# A nanobody against an arginine-rich face of an HNH nuclease domain

An arginine in a loop of the target stood out at this site, met in the starting nanobody by a serine, a tyrosine and two acidic side chains. The target was an HNH nuclease domain-containing protein from Streptomyces, possibly just one domain of it. Every structure here, and every gain, loss or tie in binding, was a computational estimate rather than a measurement.

Target sequence: MARKVKELEGDQCQICGTALRYLNRPYSEAAHIRGLGRPHHGPDELQNLLCLCANCHVLFDGLEIYVAPDGLVRGTRGSREPRPLRRDPRHPMDEAHLGYHRNLCNLNARKPAAD

Starting nanobody: EVQLQESGGGLVQAGGSLRLSCAASGRTSSINSVGWFRQAPGKEREFVAEIDLKRGSTYYADSVKGRFTISRDNAKNTVYLQMNSLKPEDTAVYYCAARLPGPIDYAYWGQGTQVTVSS

The two are predicted to dock like this:
């Protein structure tokens, strides 16, 4: 599944649009929306994957950004300008997984920010 | 460094059209996308449209889909927002913003151009 999401999205980050090259080849990362295994038990399927650059992957897994129901990517705690999620029409995505991740972001936002 | 300058704002009657321009100068070859945002008095700035300058993909907020078209002229380093079927609720200051490869946030912003739609 990881290879398929990268092919569908052409190795372009779905959040920031960056298209990296590494060793003269395209480079991107397959990010699970709902984490595999315990405690999240997300499925290993295209509907649970994003194609991201390393920077956005870290922010997404770190619960700093999420995909809102309107399809915009927003910062947790309202910290960032909204931007579109880039998505090939052939890339199936499941709102249940996006909603799961977004709920984790909401729970994280209730914690005090470090100054 | 990159400088962005909006133009083409003004007063227009409901149902009318305007074309906004976002002219980029400086190190423009590094820009990977240009977006349009708008902010009405007392409201948060909202996303309107974006164009990916490398692949040509376009993205629109639901509120403008079908009425607004974003496009580019690479020879002039200019991105356009064609706004048709304008409504009073489209009244706002419109900003263009540019993203670079790597950083997630918009790195450069224009000064804004006022669009006023009268009924």
């Amino acid at each position: 599944m990881a290879r398929k999401v990268k092919e569908l999205e052409g190795d372009q980050c779905q959040i920031c649009g960056t298209a990296l090259r590494y060793l003269n080849r395209p480079y991107s990362e397959a990010a699970h929306i709902r984490g595999l295994g315990r405690p999240h038990h997300g499925p290993d399927e295209l509907q649970n994957l994003l194609c991201l650059c390393a920077n956005c992957h870290v922010l997404f897994d770190g619960l700093e950004i999420y995909v809102a129901p309107d399809g915009l990517v927003r910062g947790t705690r309202g910290s960032r300008e909204p931007r579109p999620l880039r998505r090939d029409p052939r890339h199936p995505m499941d709102e249940a997984h996006l909603g799961y991740h977004r709920n984790l972001c909401n729970l994280n936002a209730r914690k005090p920010a470090a100054d | 460094e990159v400088q962005l300058q909006e133009s083409g704002g003004g007063l227009v009657q409901a149902g009318g059209s305007l074309r906004l321009s976002c002219a980029a100068s400086g190190r423009t070859s590094s820009i990977n996308s240009v977006g349009w945002f708008r902010q009405a008095p007392g409201k948060e700035r909202e996303f309107v449209a974006e164009i990916d300058l490398k692949r040509g993909s376009t993205y629109y907020a639901d509120s403008v889909k079908g009425r607004f078209t974003i496009s580019r002229d690479n020879a002039k380093n200019t991105v356009y927002l064609q706004m048709n079927s304008l409504k009073p609720e489209d009244t706002a200051v419109y900003y263009c913003a540019a993203r670079l490869p790597g950083p997630i946030d918009y790195a450069y912003w224009g000064q804004g151009t006022q669009v006023t739609v009268s009924s």

Numbering runs sequentially along each chain, with no antibody scheme. Each step was made on the template, meaning the best design up to that point.

## The CDR2 edge and the CDR3 tip

Once R55N was introduced in the binder's CDR2, the predicted interaction weakened sharply. The arginine had hydrogen-bonded to the backbone of target E9 and G10, and had both bonded to and rested against Q12. The variant could not be placed reliably, perhaps because asparagine was too short to span that gap.

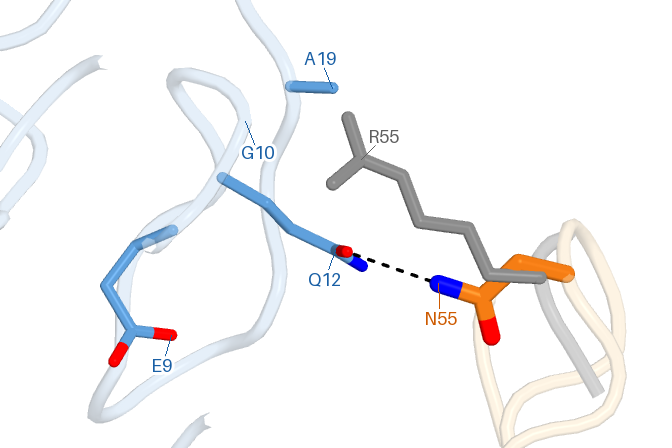
Close-up of R55N near target E9, G10 and Q12, with the old side chain gray, the new one orange and the target's residues blue. Only one of the repeated predictions is pictured each time, with dashes for its possible hydrogen bonds; some don't hold up in repeat predictions, and the text doesn't count them.

With D52N in place, also in CDR2, modelled binding was far weaker than for the template. D52 had formed a salt bridge with target R86, the arginine described above, and a hydrogen bond with Q12. No dependable pose emerged. Asparagine has nearly the same shape but no charge, which suggested that the charge mattered.

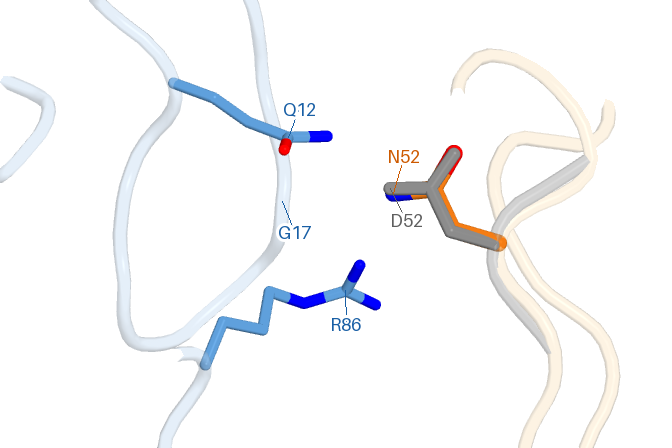
D52N laid onto the earlier pose, with target Q12, G17 and R86.

Against the same baseline, I104V in CDR3 greatly lowered predicted affinity. I104 had nestled among target I15, C56, L59, I65 and R83, with its backbone hydrogen-bonded to R83. Valine's position was uncertain, but being one carbon smaller, it may have underfilled this largely hydrophobic patch.

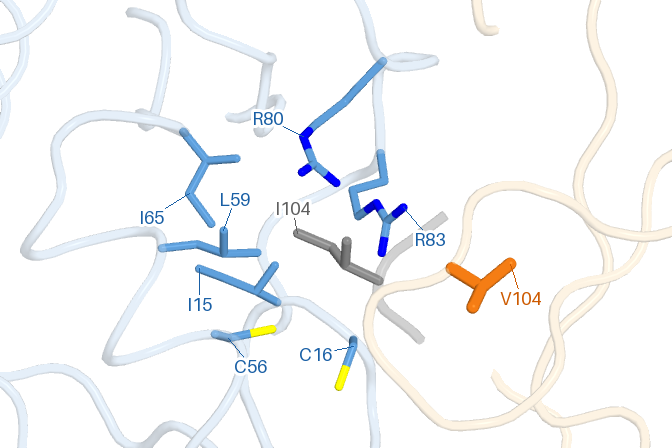
I104V among target I15, C56, L59, I65 and R83.

The CDR3 pair D105N and Y106I seemed strongly unfavorable to computed binding. D105 had made salt bridges with target R80 and R83, while Y106 lay against E81 and R83. The variant gave no trustworthy complex, and the loss of the charge could not be separated from the loss of the ring.

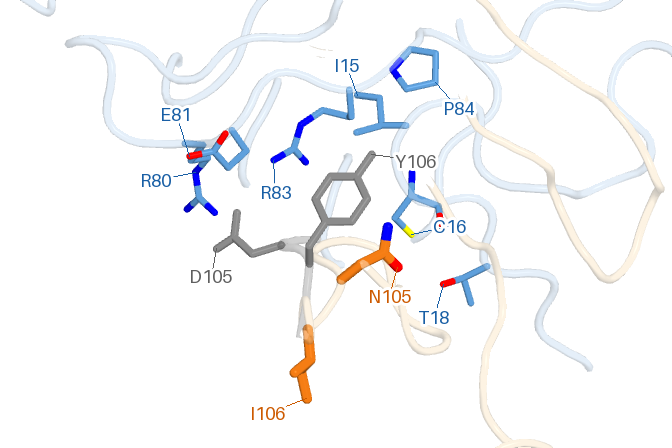
D105N and Y106I laid onto the earlier pose, with target R80, E81 and R83.

For S33W in CDR1 together with R99E in CDR3, the predicted result was a large loss. S33 had hydrogen-bonded to target R86. R99 had bonded to the backbone of target I15 and touched C16 and R83, sitting near the like charges of R83 and R86. An acid might look suitable there, but with no reliable pose and a bulky tryptophan added alongside, neither substitution could be judged separately.

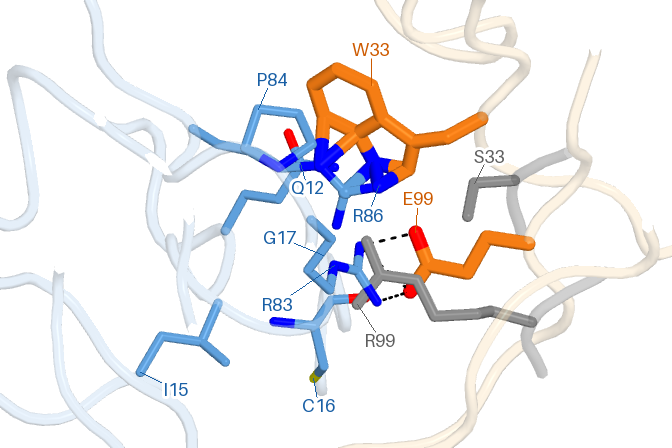
S33W and R99E near target I15, C16, R83 and R86.

The Y106R variant probably bound about as well as the template, according to the model. The tyrosine's packing on target E81 and R83 disappeared, and arginine found no lasting partner. Binder F37 also lost E81, and R99 lost I15 and C16. The contacts did not explain the tie, and the starting design remained the template.

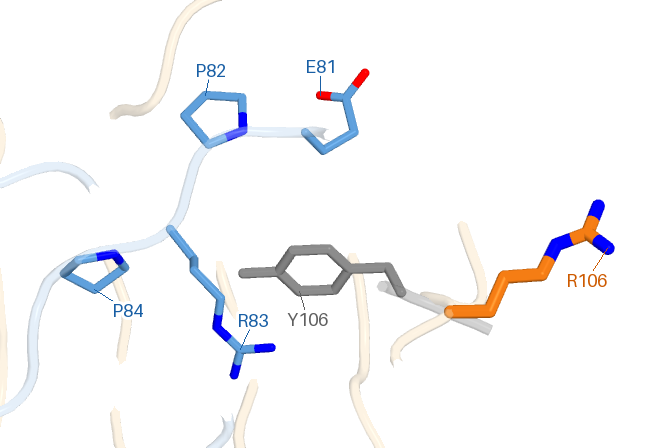
Y106R beside target E81, P82 and R83.

## CDR3 along the target's I15–A19 loop

Once P101D was introduced, the modelled interaction strengthened. Proline had only grazed target T18, whereas aspartate settled against it, although binder I104 stopped packing on R83. Replacing the rigid proline with a small polar residue may have let CDR3 fit this loop more closely. P101D was carried forward.

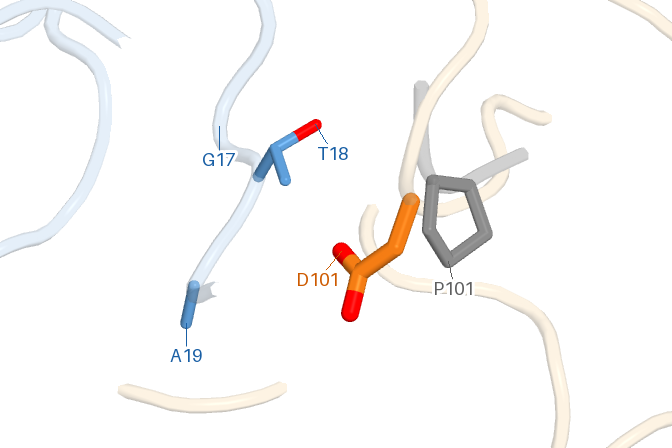
P101D beside target G17, T18 and A19.

With R99M in place, predicted binding was stronger than for the template. Methionine kept the packing on target R83, gave up the contacts with I15 and C16, and removed a positive charge from beside R83 and R86. Relief of that repulsion, with a long side chain retained, was a plausible cause. Binder N32 also gained a hydrogen bond to the G17 backbone, and R55 reached target L8 and E9. R99M joined the template.

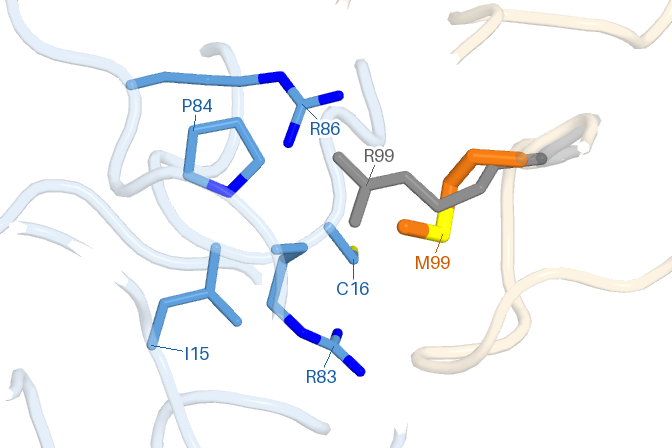
R99M near target I15, C16, R83 and R86.

Relative to this new template, D101V lowered computed affinity steeply. Valine merely brushed target T18, much as proline had. Binder N32 lost its packing on G17, K54 left A19, and R55 lost the L8 backbone. New contacts with target P82, R83 and R86 apparently did not compensate, so the benefit of aspartate seemed to involve more than removing proline.

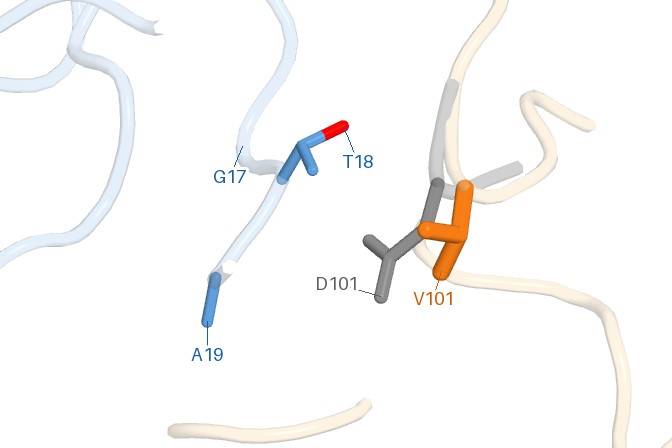
D101V beside target G17, T18 and A19.

## Around the target's P84 and R86

E50L in CDR2 appeared highly unfavorable to predicted binding when placed in the template. The glutamate had rested on target P84 and formed a salt bridge with R86. Leucine cannot make that bridge, but the variant had no credible pose from which to establish the cause.

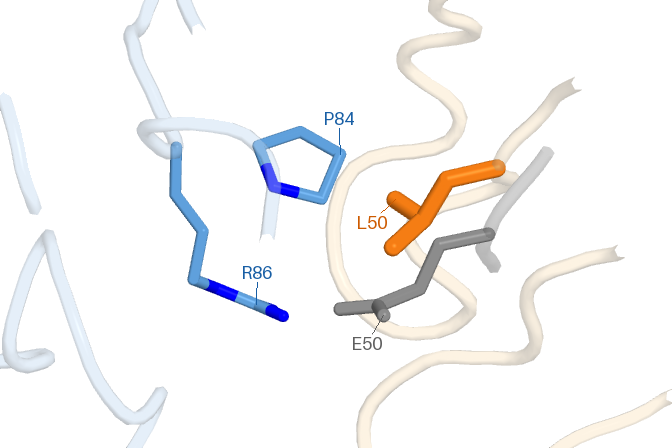
E50L beside target P84 and R86.

For N32L in CDR1 combined with D101T, the modelled result was a heavy loss. N32 had hydrogen-bonded to the backbone of target C16 and G17, which a leucine side chain cannot do, and L32 only skimmed C16 and T18. Threonine at 101 hardly reached T18. Binder K54 lost A19, and R55 lost L8 and D88, despite gains at Q12, R83 and R86. Either substitution could have been responsible.

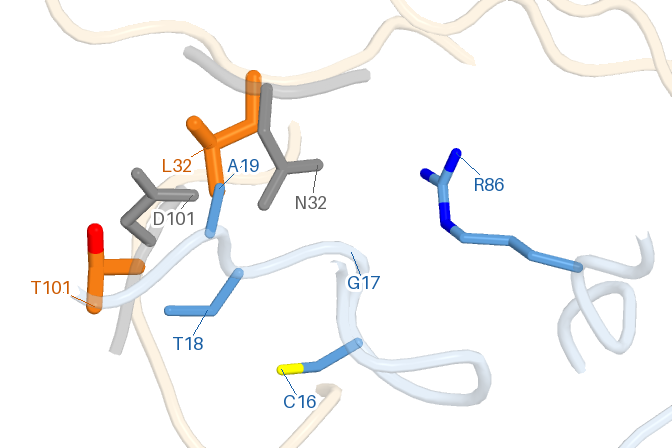
N32L and D101T near target C16, G17, T18 and R86.

The variant with E50Q and Y59I, both in CDR2, probably bound about equally in the model. Glutamine stayed on target P84 without the R86 salt bridge, isoleucine covered P84 and R86 as tyrosine had, and binder K54 lost A19. So the charge at 50 looked dispensable, at least in this pairing. The template was unchanged.

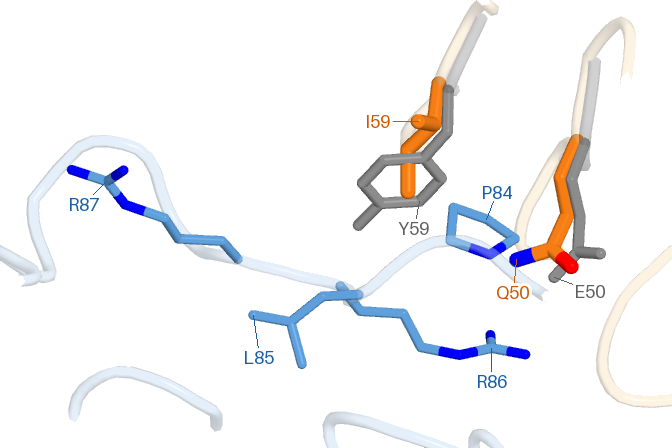
E50Q and Y59I along target P84, R86 and R87.

Once D52E and the CDR3 substitution G102S were introduced, the predicted interaction weakened greatly. The longer acid kept the salt bridge to target R86 but lost the hydrogen bond to Q12. The backbone of G102 had bonded to target T18, whereas serine made only glancing contact with C16, T18 and N55. Other contacts with target L8, G17 and A19 also went. Both substitutions had disturbed a hydrogen bond, and their effects could not be told apart.

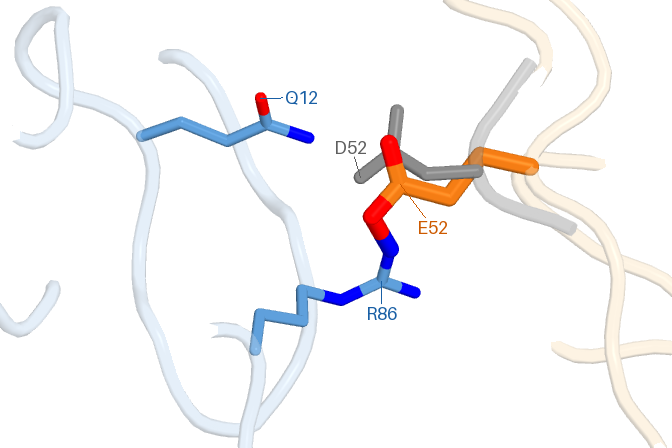
D52E with target Q12 and R86.

With Y106D in place, computed binding was far weaker than for the template. The ring that had lain on target E81 and R83 was gone, and no convincing pose remained. Since arginine had been tolerated here, a short acid repelled by E81 was a likelier explanation than a strict need for tyrosine.

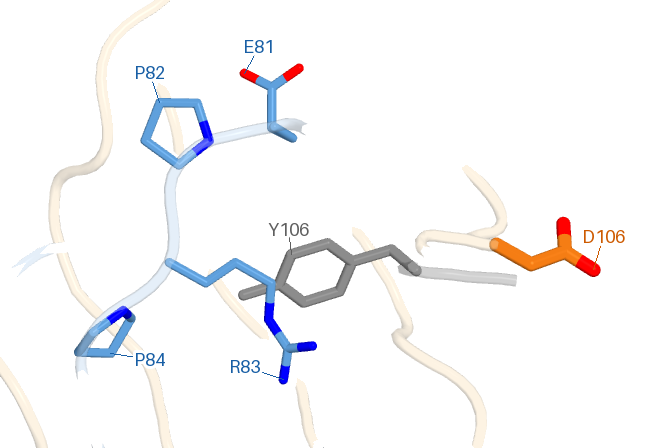
Y106D beside target E81, P82 and R83.

## The binder's contacts with Q12 through A19

With the template as baseline, E50L plus K54R in CDR2 raised predicted affinity. Leucine kept the packing on target P84 without the R86 salt bridge. Lysine had touched only A19, while arginine also lay on Q12 and hydrogen-bonded to the G17 backbone. Binder D101 and Y106 gained hydrogen bonds to the backbone of target A19 and P82, respectively, and F37 reached P82.

E50L alone had fared badly on this same template, so K54R made the difference, perhaps by anchoring the loop with its broader guanidinium group. Whether leucine helped was unknown, because K54R was never tried alone. Both were carried forward.

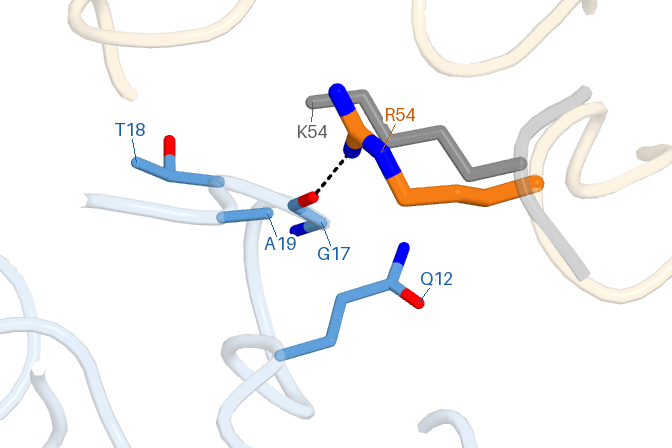
K54R near target Q12, G17, T18 and A19.

N32R seemed very unfavorable to modelled binding. In this template, N32 hydrogen-bonded to target R86 as well as to the C16 and G17 backbone. The variant could not be positioned with confidence. Arginine was probably too long for that space, and would have brought a positive charge close to R86.

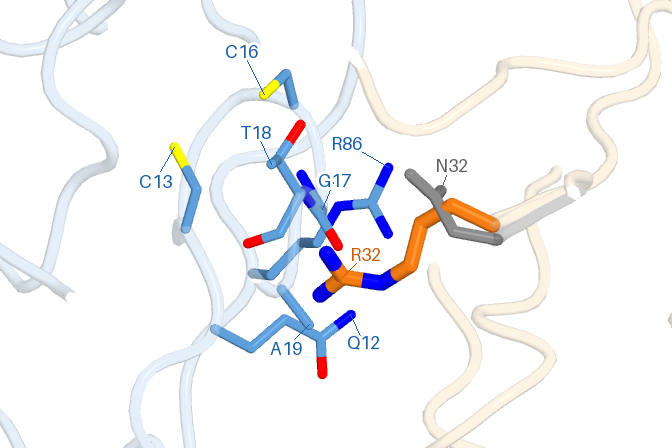
N32R laid onto the earlier pose, with target C16, G17 and R86.

For D52A, the computed result was a large loss relative to the template. Alanine could offer neither the salt bridge to target R86 nor the hydrogen bond to Q12, and no reliable complex was found. Together with the earlier variants, this pointed to a need for both the charge and the reach of aspartate.

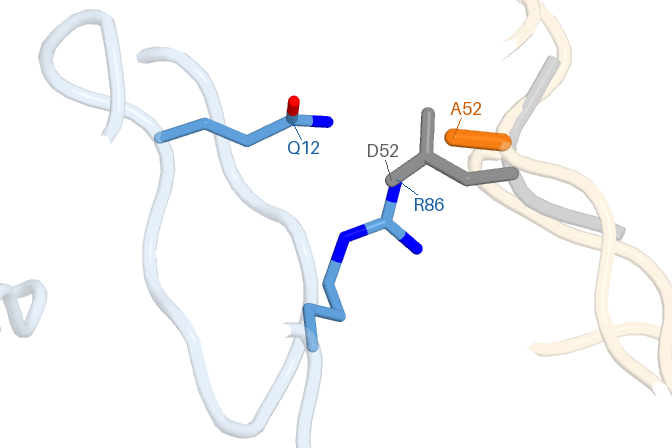
D52A beside target Q12 and R86.

The N32G variant probably bound much worse, as modelled. Glycine made no consistent contact in place of asparagine's hydrogen bonds, and the binder shifted on the target. Binder S33 left R86 for P84, F37 and R45 lost E81, and R54 ended up near the like charge of R86. The asparagine had apparently helped hold the whole binder in register.

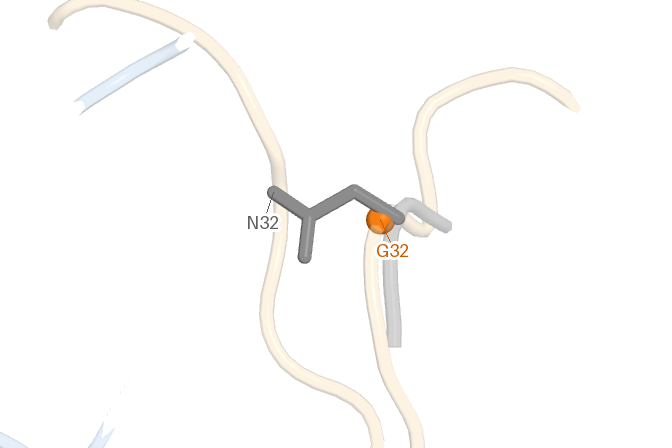
N32G with the old binder laid onto the new pose and no target residue drawn.

Once G102R was introduced, the predicted interaction weakened. The backbone hydrogen bond to target T18 gave way to faint contact with T18 and N55. Binder N32 and D101 lost their bonds to the G17 and A19 backbone, and R45 lost its salt bridge with E81. Serine had also lost the T18 bond, suggesting that this approach needed glycine's small size or flexibility.

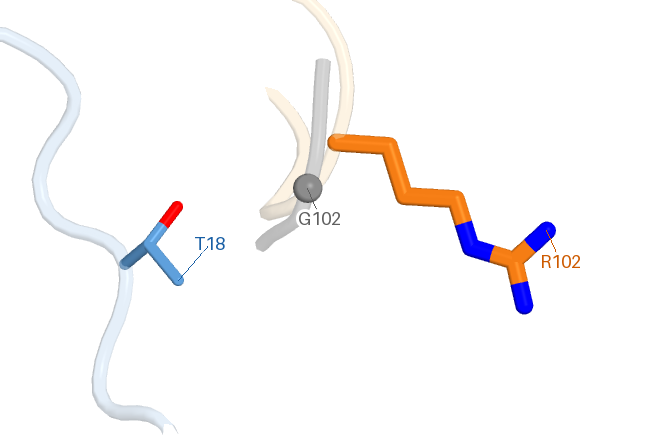
G102R beside target T18.

## The interface as a whole

The best design carried E50L, K54R, R99M and P101D. It was predicted to bind far better than the start, with a confidently modelled interface.

Final nanobody: EVQLQESGGGLVQAGGSLRLSCAASGRTSSINSVGWFRQAPGKEREFVALIDLRRGSTYYADSVKGRFTISRDNAKNTVYLQMNSLKPEDTAVYYCAAMLDGPIDYAYWGQGTQVTVSS

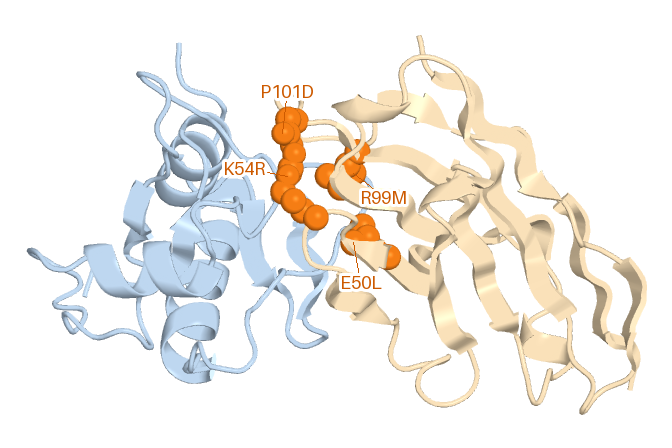
The final complex, with the target pale blue, the binder pale orange and side chains that differ from the start as orange spheres.

The predictions favored a binder that met target R86 and Q12 with aspartate at 52, and the exposed backbone from C16 to A19 with asparagine at 32, arginine at 54, aspartate at 101 and glycine at 102. They also favored the long arginine at 55 beside target E9, isoleucine at 104 against C56 and L59, and a neutral methionine at 99 beside R83. Binder D105 paired with R80 and R83, though it was never changed alone. Framework F37, R45 and W109 gathered around target E81, and F47 covered L72 and P84.

Positions 50, 59 and 106 allowed some variation, with leucine at 50 favored only alongside R54. The things to avoid, by these predictions, were positive charge at 32 or 99 near the target's arginines, an acid at 106 beside E81, shorter side chains at 55 or 104, valine at 101, bulk at 102, and any loss of the hydrogen bonds made by 32 and 52.